Side-chain substitutions in a minibinder against a FixJ family response regulator

The target is a FixJ family two-component response regulator from Povalibacter, or possibly one domain of that protein.

Target sequence: MADRGRIVIVEDDPGLNQAVLRLLQAAGFEAVGFDTATAALADQSARKTACLVVDVHLADMTGYEFLHRLSLAGPLPPVIIVTAHDNASSRRQAQSIGAAEYLTKPFPGRLLVDAVKRIVTESSAKS

The binder is a helical miniprotein of 73 residues, and it starts as: PLKSFEDFIPQKLAEFQKEFEKEMIEEAKKMGVNSPEELKLEREIIPKATYSTLRELVEYDPEFRKIYEEALQ

A model of the two together, with the target as the first chain:
């Protein structure tokens, strides 16, 4: 069985968090979800992931603040930004952190799976 | 205690949500999602992503929030 790498999801909506986990697991990825940015920061696993999927609007802080805090401890893994509110400010922040992908909700699950597959392939080639 | 978005989606927004979900399913099919198993996963994730979108727009988009508040009356 091919190991496609571990994916970390930070999403405060529990239904969406679970649906994304099932989608990625069906695609062959090990996936771990966090309901808060604080929990993800405490676990340390977000820094050692093949791909980090982050919702911009989290209950405890923005996804960009989360990524800023994560970056203080070392380089970020490849990041997919997910947002319902696409605007110039959000796109500038995604560019500033060097996000590998920027997805506007809602989206077909296939779009997320394809983005994760591409990113994991690129990440394994460089590590 | 205030109503949450989970407890009430005005009929106007629910109709819009259903139409948008249908369009997203068709987009998935165009991308090659054809098997019953893959479609089952899409039918789970698309409504949840749409709900999450609506919740965030009500909270963070003033024009969308006005539409939502008008629908409550």

The site on the target has a largely nonpolar middle, where L16, A19, V20 and L23 on a helix lie beside the loop residues P106, F107 and P108. That loop runs into G109 and R110 at the start of another helix. On the other side is a more polar patch, with D12, D13, D55, H57, T83, A84 and K105.

The starting binder lays its third helix across this surface, from E38 against target R110 to Y60 against target H57. Its second helix adds F20, M24 and M31 over the target's proline loop and the residues just after it. All the structures and binding effects described here are predictions, and they may be mistaken. Each variant is made from the running best and compared with it.

The first variant is Q17K+T50S, and predicted affinity rises. Binder position 17, on the second helix, has no lasting contact with the target as either glutamine or lysine. Position 50, on the third, only grazes target P106 before and after. Elsewhere, binder E56 gains a hydrogen bond to the backbone of target A84, and binder I45 loses touch with target L23. The interface may have settled a little differently, but the substituted residues' own contacts do not explain the gain, and neither can be credited alone. Both are carried forward.

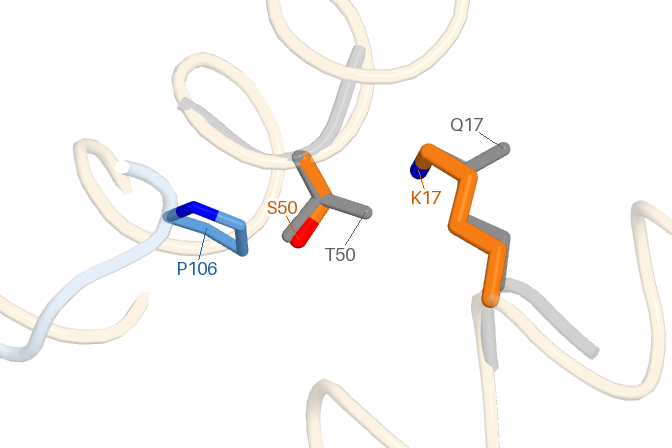
Binder substitutions T50S and Q17K with target P106, showing old side chains in gray, new ones in orange and the target in blue. The close-ups each come from a single predicted structure, whose polar contacts are dashed; some don't hold up in repeat predictions, and the text doesn't count them.

With E56K, the modelled interaction gets much weaker. The glutamate reaches from the binder's third helix into the polar patch, where it lies against target H57 and A84, hydrogen bonds to the A84 backbone and forms a salt bridge with K105, though it also sits near the like charge of D55. Lysine reverses the electrostatics: it pairs with target D12 and D55 and bonds to the H57 backbone, but brings a positive charge close to K105. Binder T53 also loses target P106, and binder D61 loses target H85. The pairing with K105 seems to be worth more than the new salt bridges.

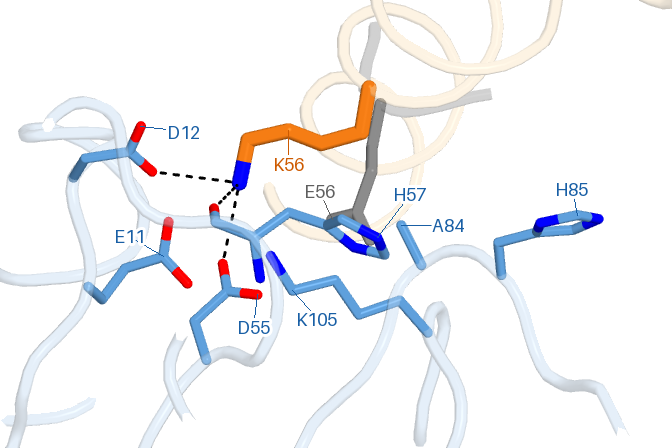
Binder E56K among target D12, D55, H57, A84 and K105.

L41E+E56N is predicted to be very harmful. In the running best, binder L41 on the third helix makes a hydrophobic contact with target L23. This variant puts a charge there while removing the one that pairs with target K105. The binder can no longer be placed reliably, so its new contacts are unknown and the damage cannot be divided between the substitutions.

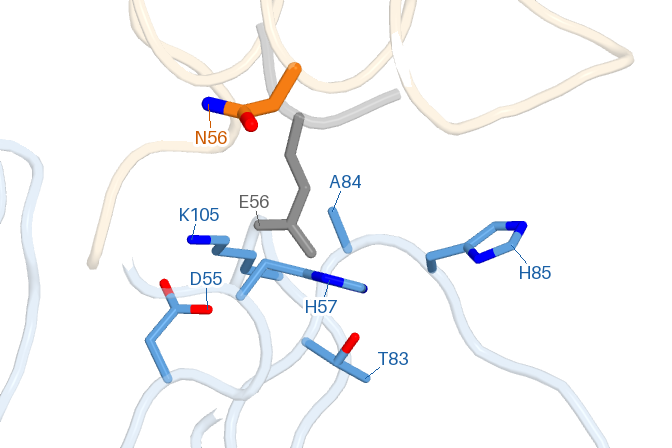
Binder E56N, with the variant laid onto the earlier design's pose, near target D55, H57, A84 and K105.

For M31A+V33K, predicted affinity falls sharply. Binder M31 lies against target P108, R110 and L111, and V33, in the loop after the binder's second helix, also touches R110. Alanine removes most of the methionine's nonpolar surface, and lysine would bring a positive charge toward the arginine. Either could be costly, but the modelled complex is too uncertain to tell.

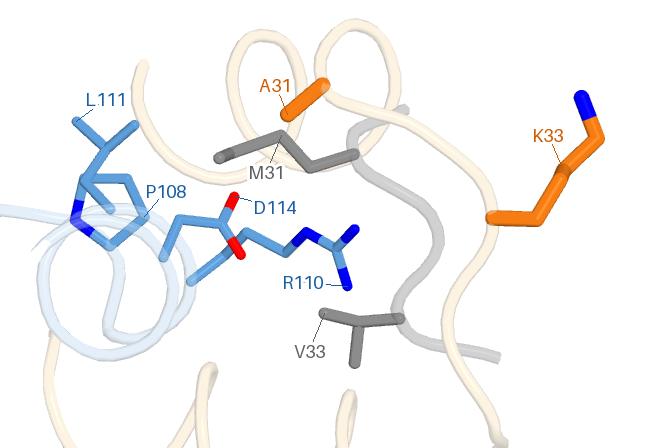
Binder M31A and V33K with target P108, R110, L111 and D114.

I45F makes the modelled interaction stronger. This position on the binder's third helix faces the nonpolar middle of the site, where isoleucine touches target A19, V20 and G109. Phenylalanine keeps A19 and G109, gives up V20, and reaches L16, L23, F107 and P108. The larger ring probably fills the space between the target's helix and loop more completely. Its neighbours adjust: binder L41 and I46 lose their contacts with target L23 and P108 respectively, while binder E56 gains a hydrogen bond to target T83. I45F joins Q17K and T50S in the running best.

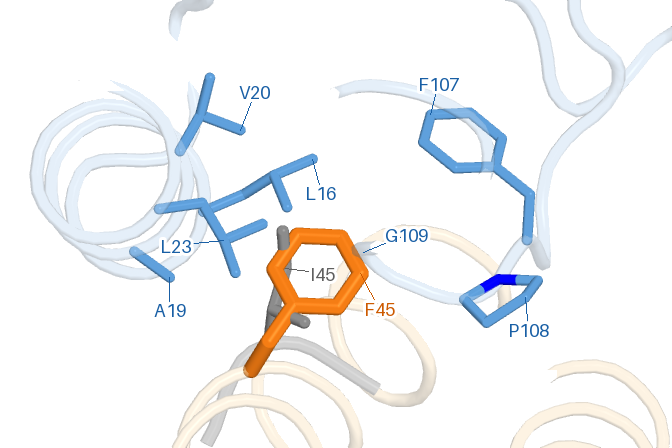
Binder I45F among target L16, A19, V20, L23, F107, P108 and G109.

On that background, E56K+F64M lowers predicted affinity. Position 64, on the binder's fourth helix, makes no consistent target contact with either side chain. Binder K56 pairs with target D12 and bonds to the H57 backbone, but the glutamate's salt bridge to K105 and hydrogen bonds to T83 and A84 are gone. Binder L57 also comes away from target A84. The contacts point to position 56, although this pair cannot exclude an effect of F64M on the binder's own fold.

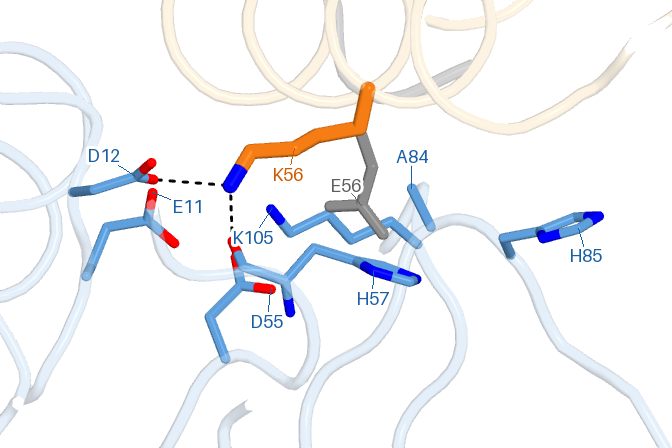
Binder E56K, from the E56K+F64M variant, with target D12, D55, H57, A84 and K105.

E56K alone, now in the presence of F45, is also predicted to be harmful. The lysine again trades the glutamate's polar bonds for ones to target D12 and the H57 backbone, and binder L57 again loses target A84. Binder I46 regains target P108, which evidently does not compensate. So the charge reversal is costly without F64M. A patch rich in aspartates may look inviting to a lysine, but the exact partners of a side chain appear to matter more here than the overall charge nearby.

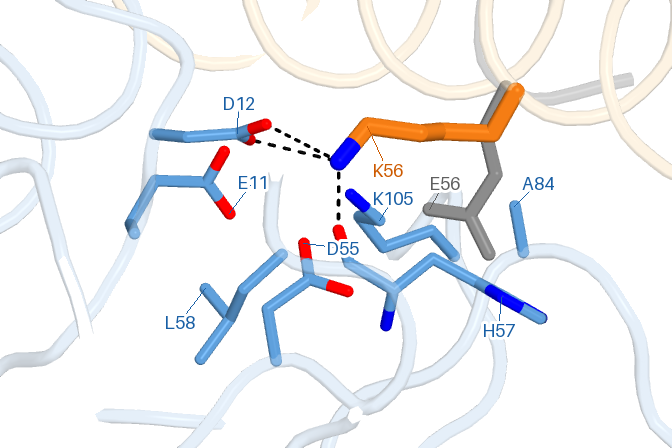
Binder E56K as a single substitution, beside target D12, D55, H57, A84 and K105.

T53S brings a large fall in predicted affinity. The threonine, a helical turn before binder E56, rests against target K105 and P106. Serine keeps only the P106 contact, and farther along the helix binder E42 loses target P108. Chemically, just a methyl group has gone. That is a small change for so large an effect, and it suggests that threonine's particular shape helps seat the helix against the target loop.

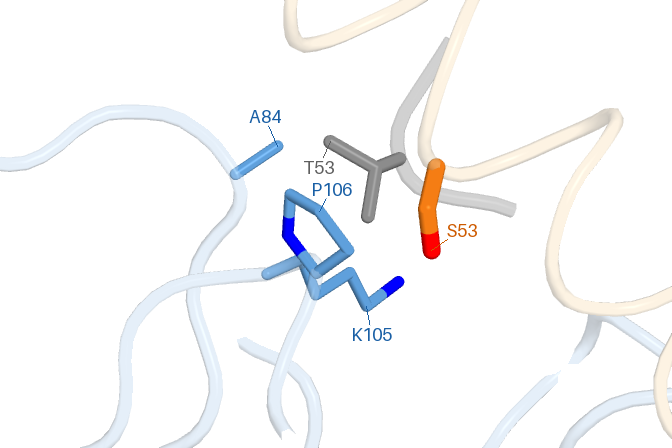
Binder T53S with target A84, K105 and P106.

E38Q is predicted to be harmless, with no clear gain either. The glutamate, early in the binder's third helix, forms a salt bridge with target R110, whereas glutamine only brushes that residue. An ion pair at the edge of an interface often contributes little because water competes for both charges, and that may be the case here. The running best keeps E38.

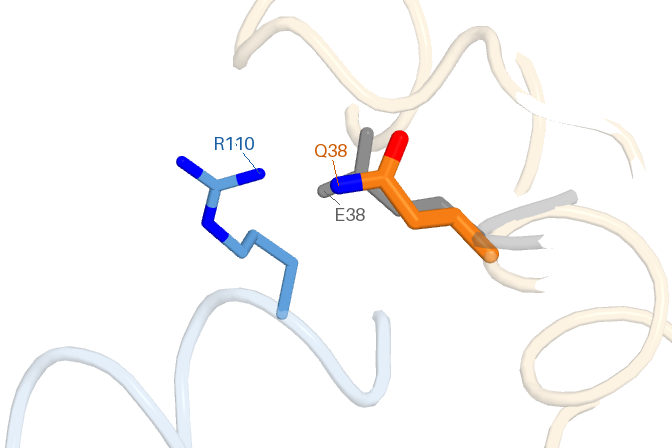
Binder E38Q beside target R110.

When E23K+T53S is introduced, the modelled interaction gets far weaker. Binder position 23, on the second helix, has no persistent target contact with either charge. Serine at 53 now holds neither target K105 nor P106. Binder S52 also loses its hydrogen bond to K105, and binder E56 is no longer close to target D55 or H57. This fits the result for T53S alone, though a contribution from E23K remains possible.

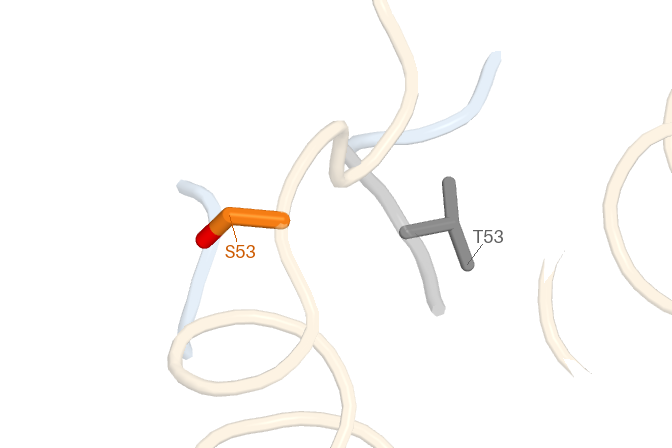
Binder T53S, with the old binder laid onto the new pose and no target residue near enough to draw.

Predicted affinity drops steeply with M24N+E56K. From the binder's second helix, M24 covers target P106, F107 and P108, a nonpolar surface that a short, polar asparagine should suit poorly. E56K has already been unfavourable alone. No dependable arrangement of the complex emerges, so the new contacts cannot be read, and the cost of M24N itself is not established.

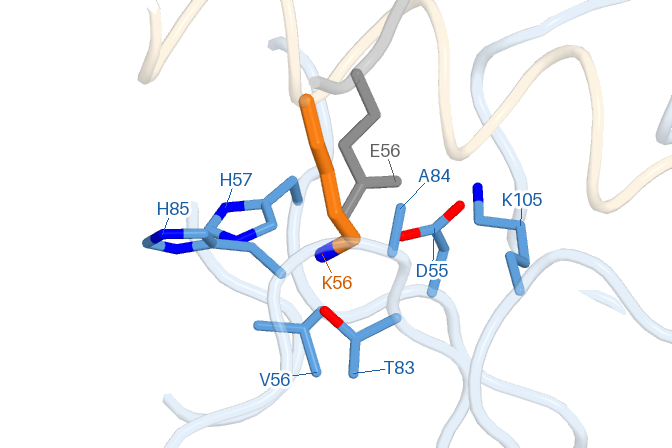
Binder E56K, with the variant superposed on the earlier design's pose, near target D55, H57, T83, A84 and K105.

S52A+R55A greatly weakens the modelled interaction. Both positions are on the binder's third helix. S52 touches target L16 and hydrogen bonds to K105, while R55 only skims target D12 and D13 in the running best. Alanine can supply neither the hydroxyl nor the charge. Losing the bond to K105 is a plausible cause, but the substitutions come together and the variant's placement on the target is uncertain.

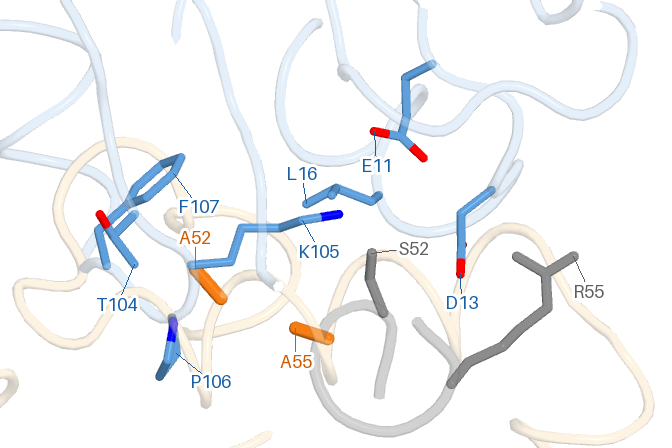
Binder S52A and R55A, with the variant laid onto the earlier design's pose, near target D13, L16, K105 and P106.

L41E on its own is predicted to be strongly harmful. With F45 in place, binder L41 sits against target A26. Glutamate finds no stable partner there and the whole binder shifts, with its M24 losing target P108 and its L57 losing target A84. The leucine probably helps hold this end of the helix against a nonpolar surface that offers a carboxylate nothing in exchange for its water.

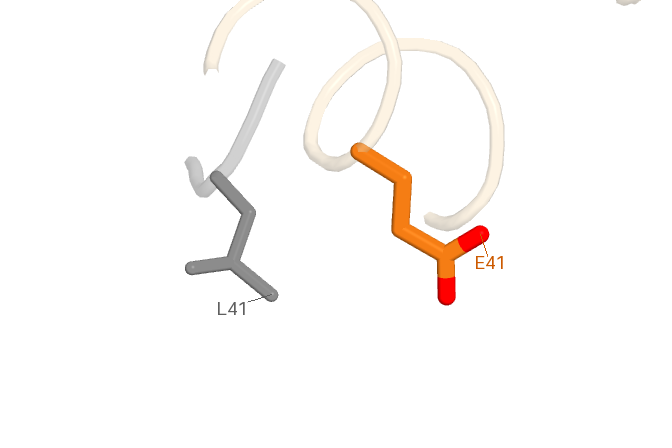
Binder L41E, with the old binder superposed on the new pose and no target residue within drawing distance.

K48H leaves predicted affinity about where it was. The lysine, midway along the binder's third helix, lies over target G15 and A19 without forming a salt bridge. Histidine keeps those contacts and adds target L16. The position seems to provide surface coverage that either side chain can supply, and K48 stays.

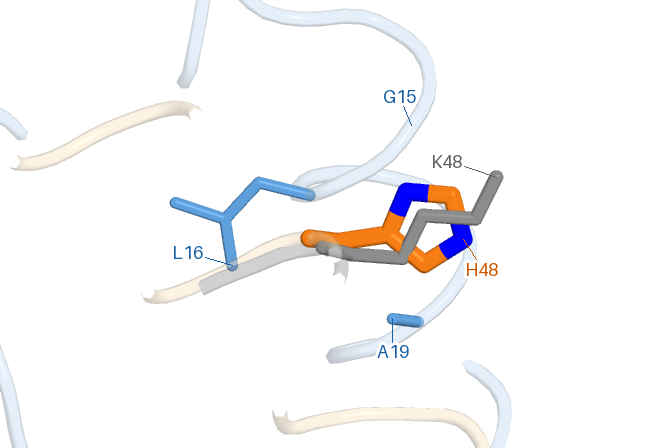
Binder K48H with target G15, L16 and A19.

With E42K+S52Q, predicted affinity falls a long way. Binder E42, on the third helix, lies against target P108 and G109 and hydrogen bonds to the backbone of G109 and R110. Backbone amides at the start of a helix are natural partners for a carboxylate, and lysine cannot accept their hydrogen bonds. Glutamine at binder position 52 may also be too long to reproduce serine's bond to target K105. Both explanations are tentative, since the variant has no trustworthy docked position.

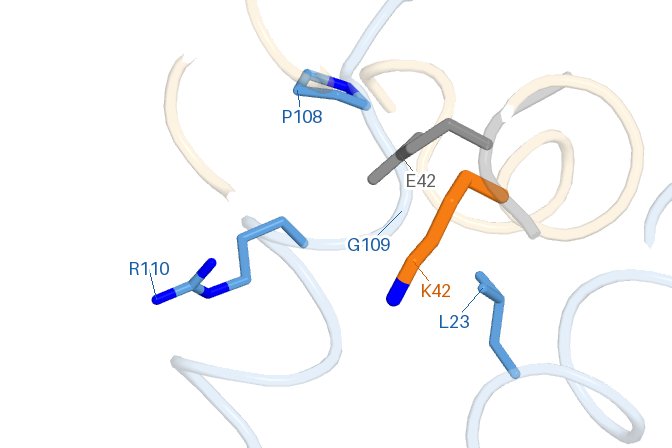
Binder E42K, with the variant laid onto the earlier design's pose, near target L23, P108, G109 and R110.

T53V+R55N makes the modelled interaction much weaker. Valine keeps the branched shape that binder T53 presents to target K105 and P106, but replaces its hydroxyl with a methyl. Asparagine removes the binder's positive charge near target D12 and D13. The complex is too poorly defined to show new contacts. Threonine's hydroxyl may matter as well as its shape, or binder R55 may do more than its light contacts suggest.

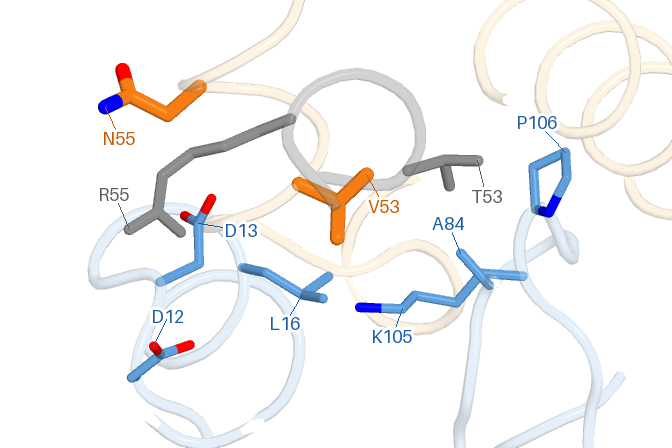
Binder T53V and R55N, with the variant superposed on the earlier design's pose, near target D12, D13, K105 and P106.

E42D is predicted to be harmful. Aspartate keeps the charge and the hydrogen bond to the backbone of target G109, but loses the bond to R110 and the close fit against P108 and G109. It is shorter than glutamate by a methylene, so reach appears to matter at this position, and a negative charge alone is not enough.

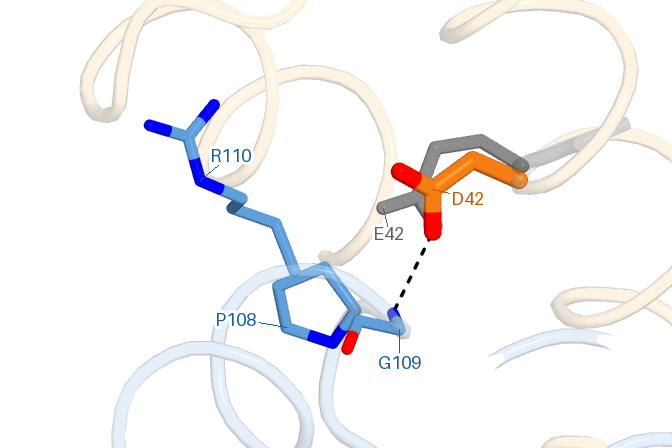
Binder E42D with target P108, G109 and R110.

Predicted affinity falls with M24Y. Tyrosine touches target P106, F107 and P108, just as methionine does, and binder I46 even regains P108, so the contacts do not account for the loss. Perhaps a flexible methionine follows the contour of the loop better than a rigid ring with a polar tip.

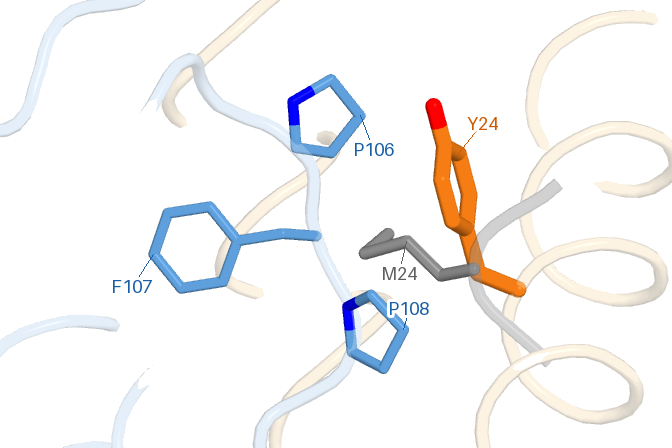
Binder M24Y against target P106, F107 and P108.

The best design overall is Q17K+T50S+I45F. Its predicted affinity is far higher than that of the starting binder, and its interface is modelled with confidence.

Final sequence: PLKSFEDFIPQKLAEFKKEFEKEMIEEAKKMGVNSPEELKLEREFIPKASYSTLRELVEYDPEFRKIYEEALQ

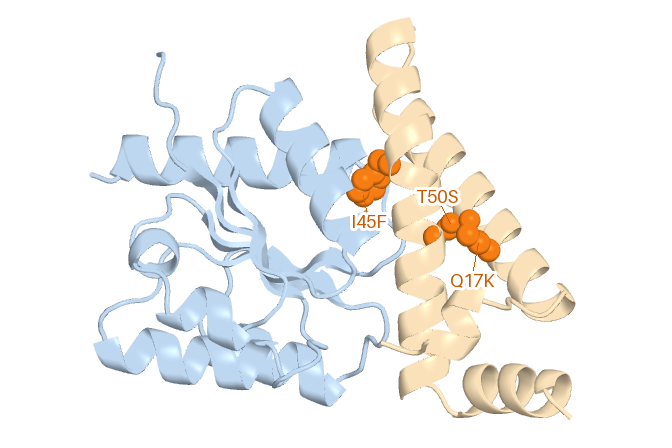
The whole final complex, with the target in pale blue, the binder in pale orange and the side chains changed by Q17K, T50S and I45F as orange spheres.

Against this target, the predictions favor a helix with a well-filled hydrophobic centre and precise polar contacts on either side. In the centre, binder position 45 does better with phenylalanine than isoleucine, spanning the target's helix and proline loop. Around it, the binder is best served by a nonpolar leucine at 41 and a flexible methionine at 24. On one side, binder position 42 calls for the full length of glutamate to reach the backbone of target G109 and R110. On the other, binder E56 and T53 meet target K105, one through a salt bridge and the other through close packing. Binder S52, R55, M31 and V33 are worth keeping too, as are K17 and S50, although the evidence for all of these comes only from paired substitutions.

The predictions leave room for glutamine at binder position 38 and histidine at 48. They argue against placing a lysine at 56 to pair with the target's aspartates, putting an acid at 41, swapping methionine for tyrosine at 24, or trimming even a single carbon from the side chains at 42 and 53.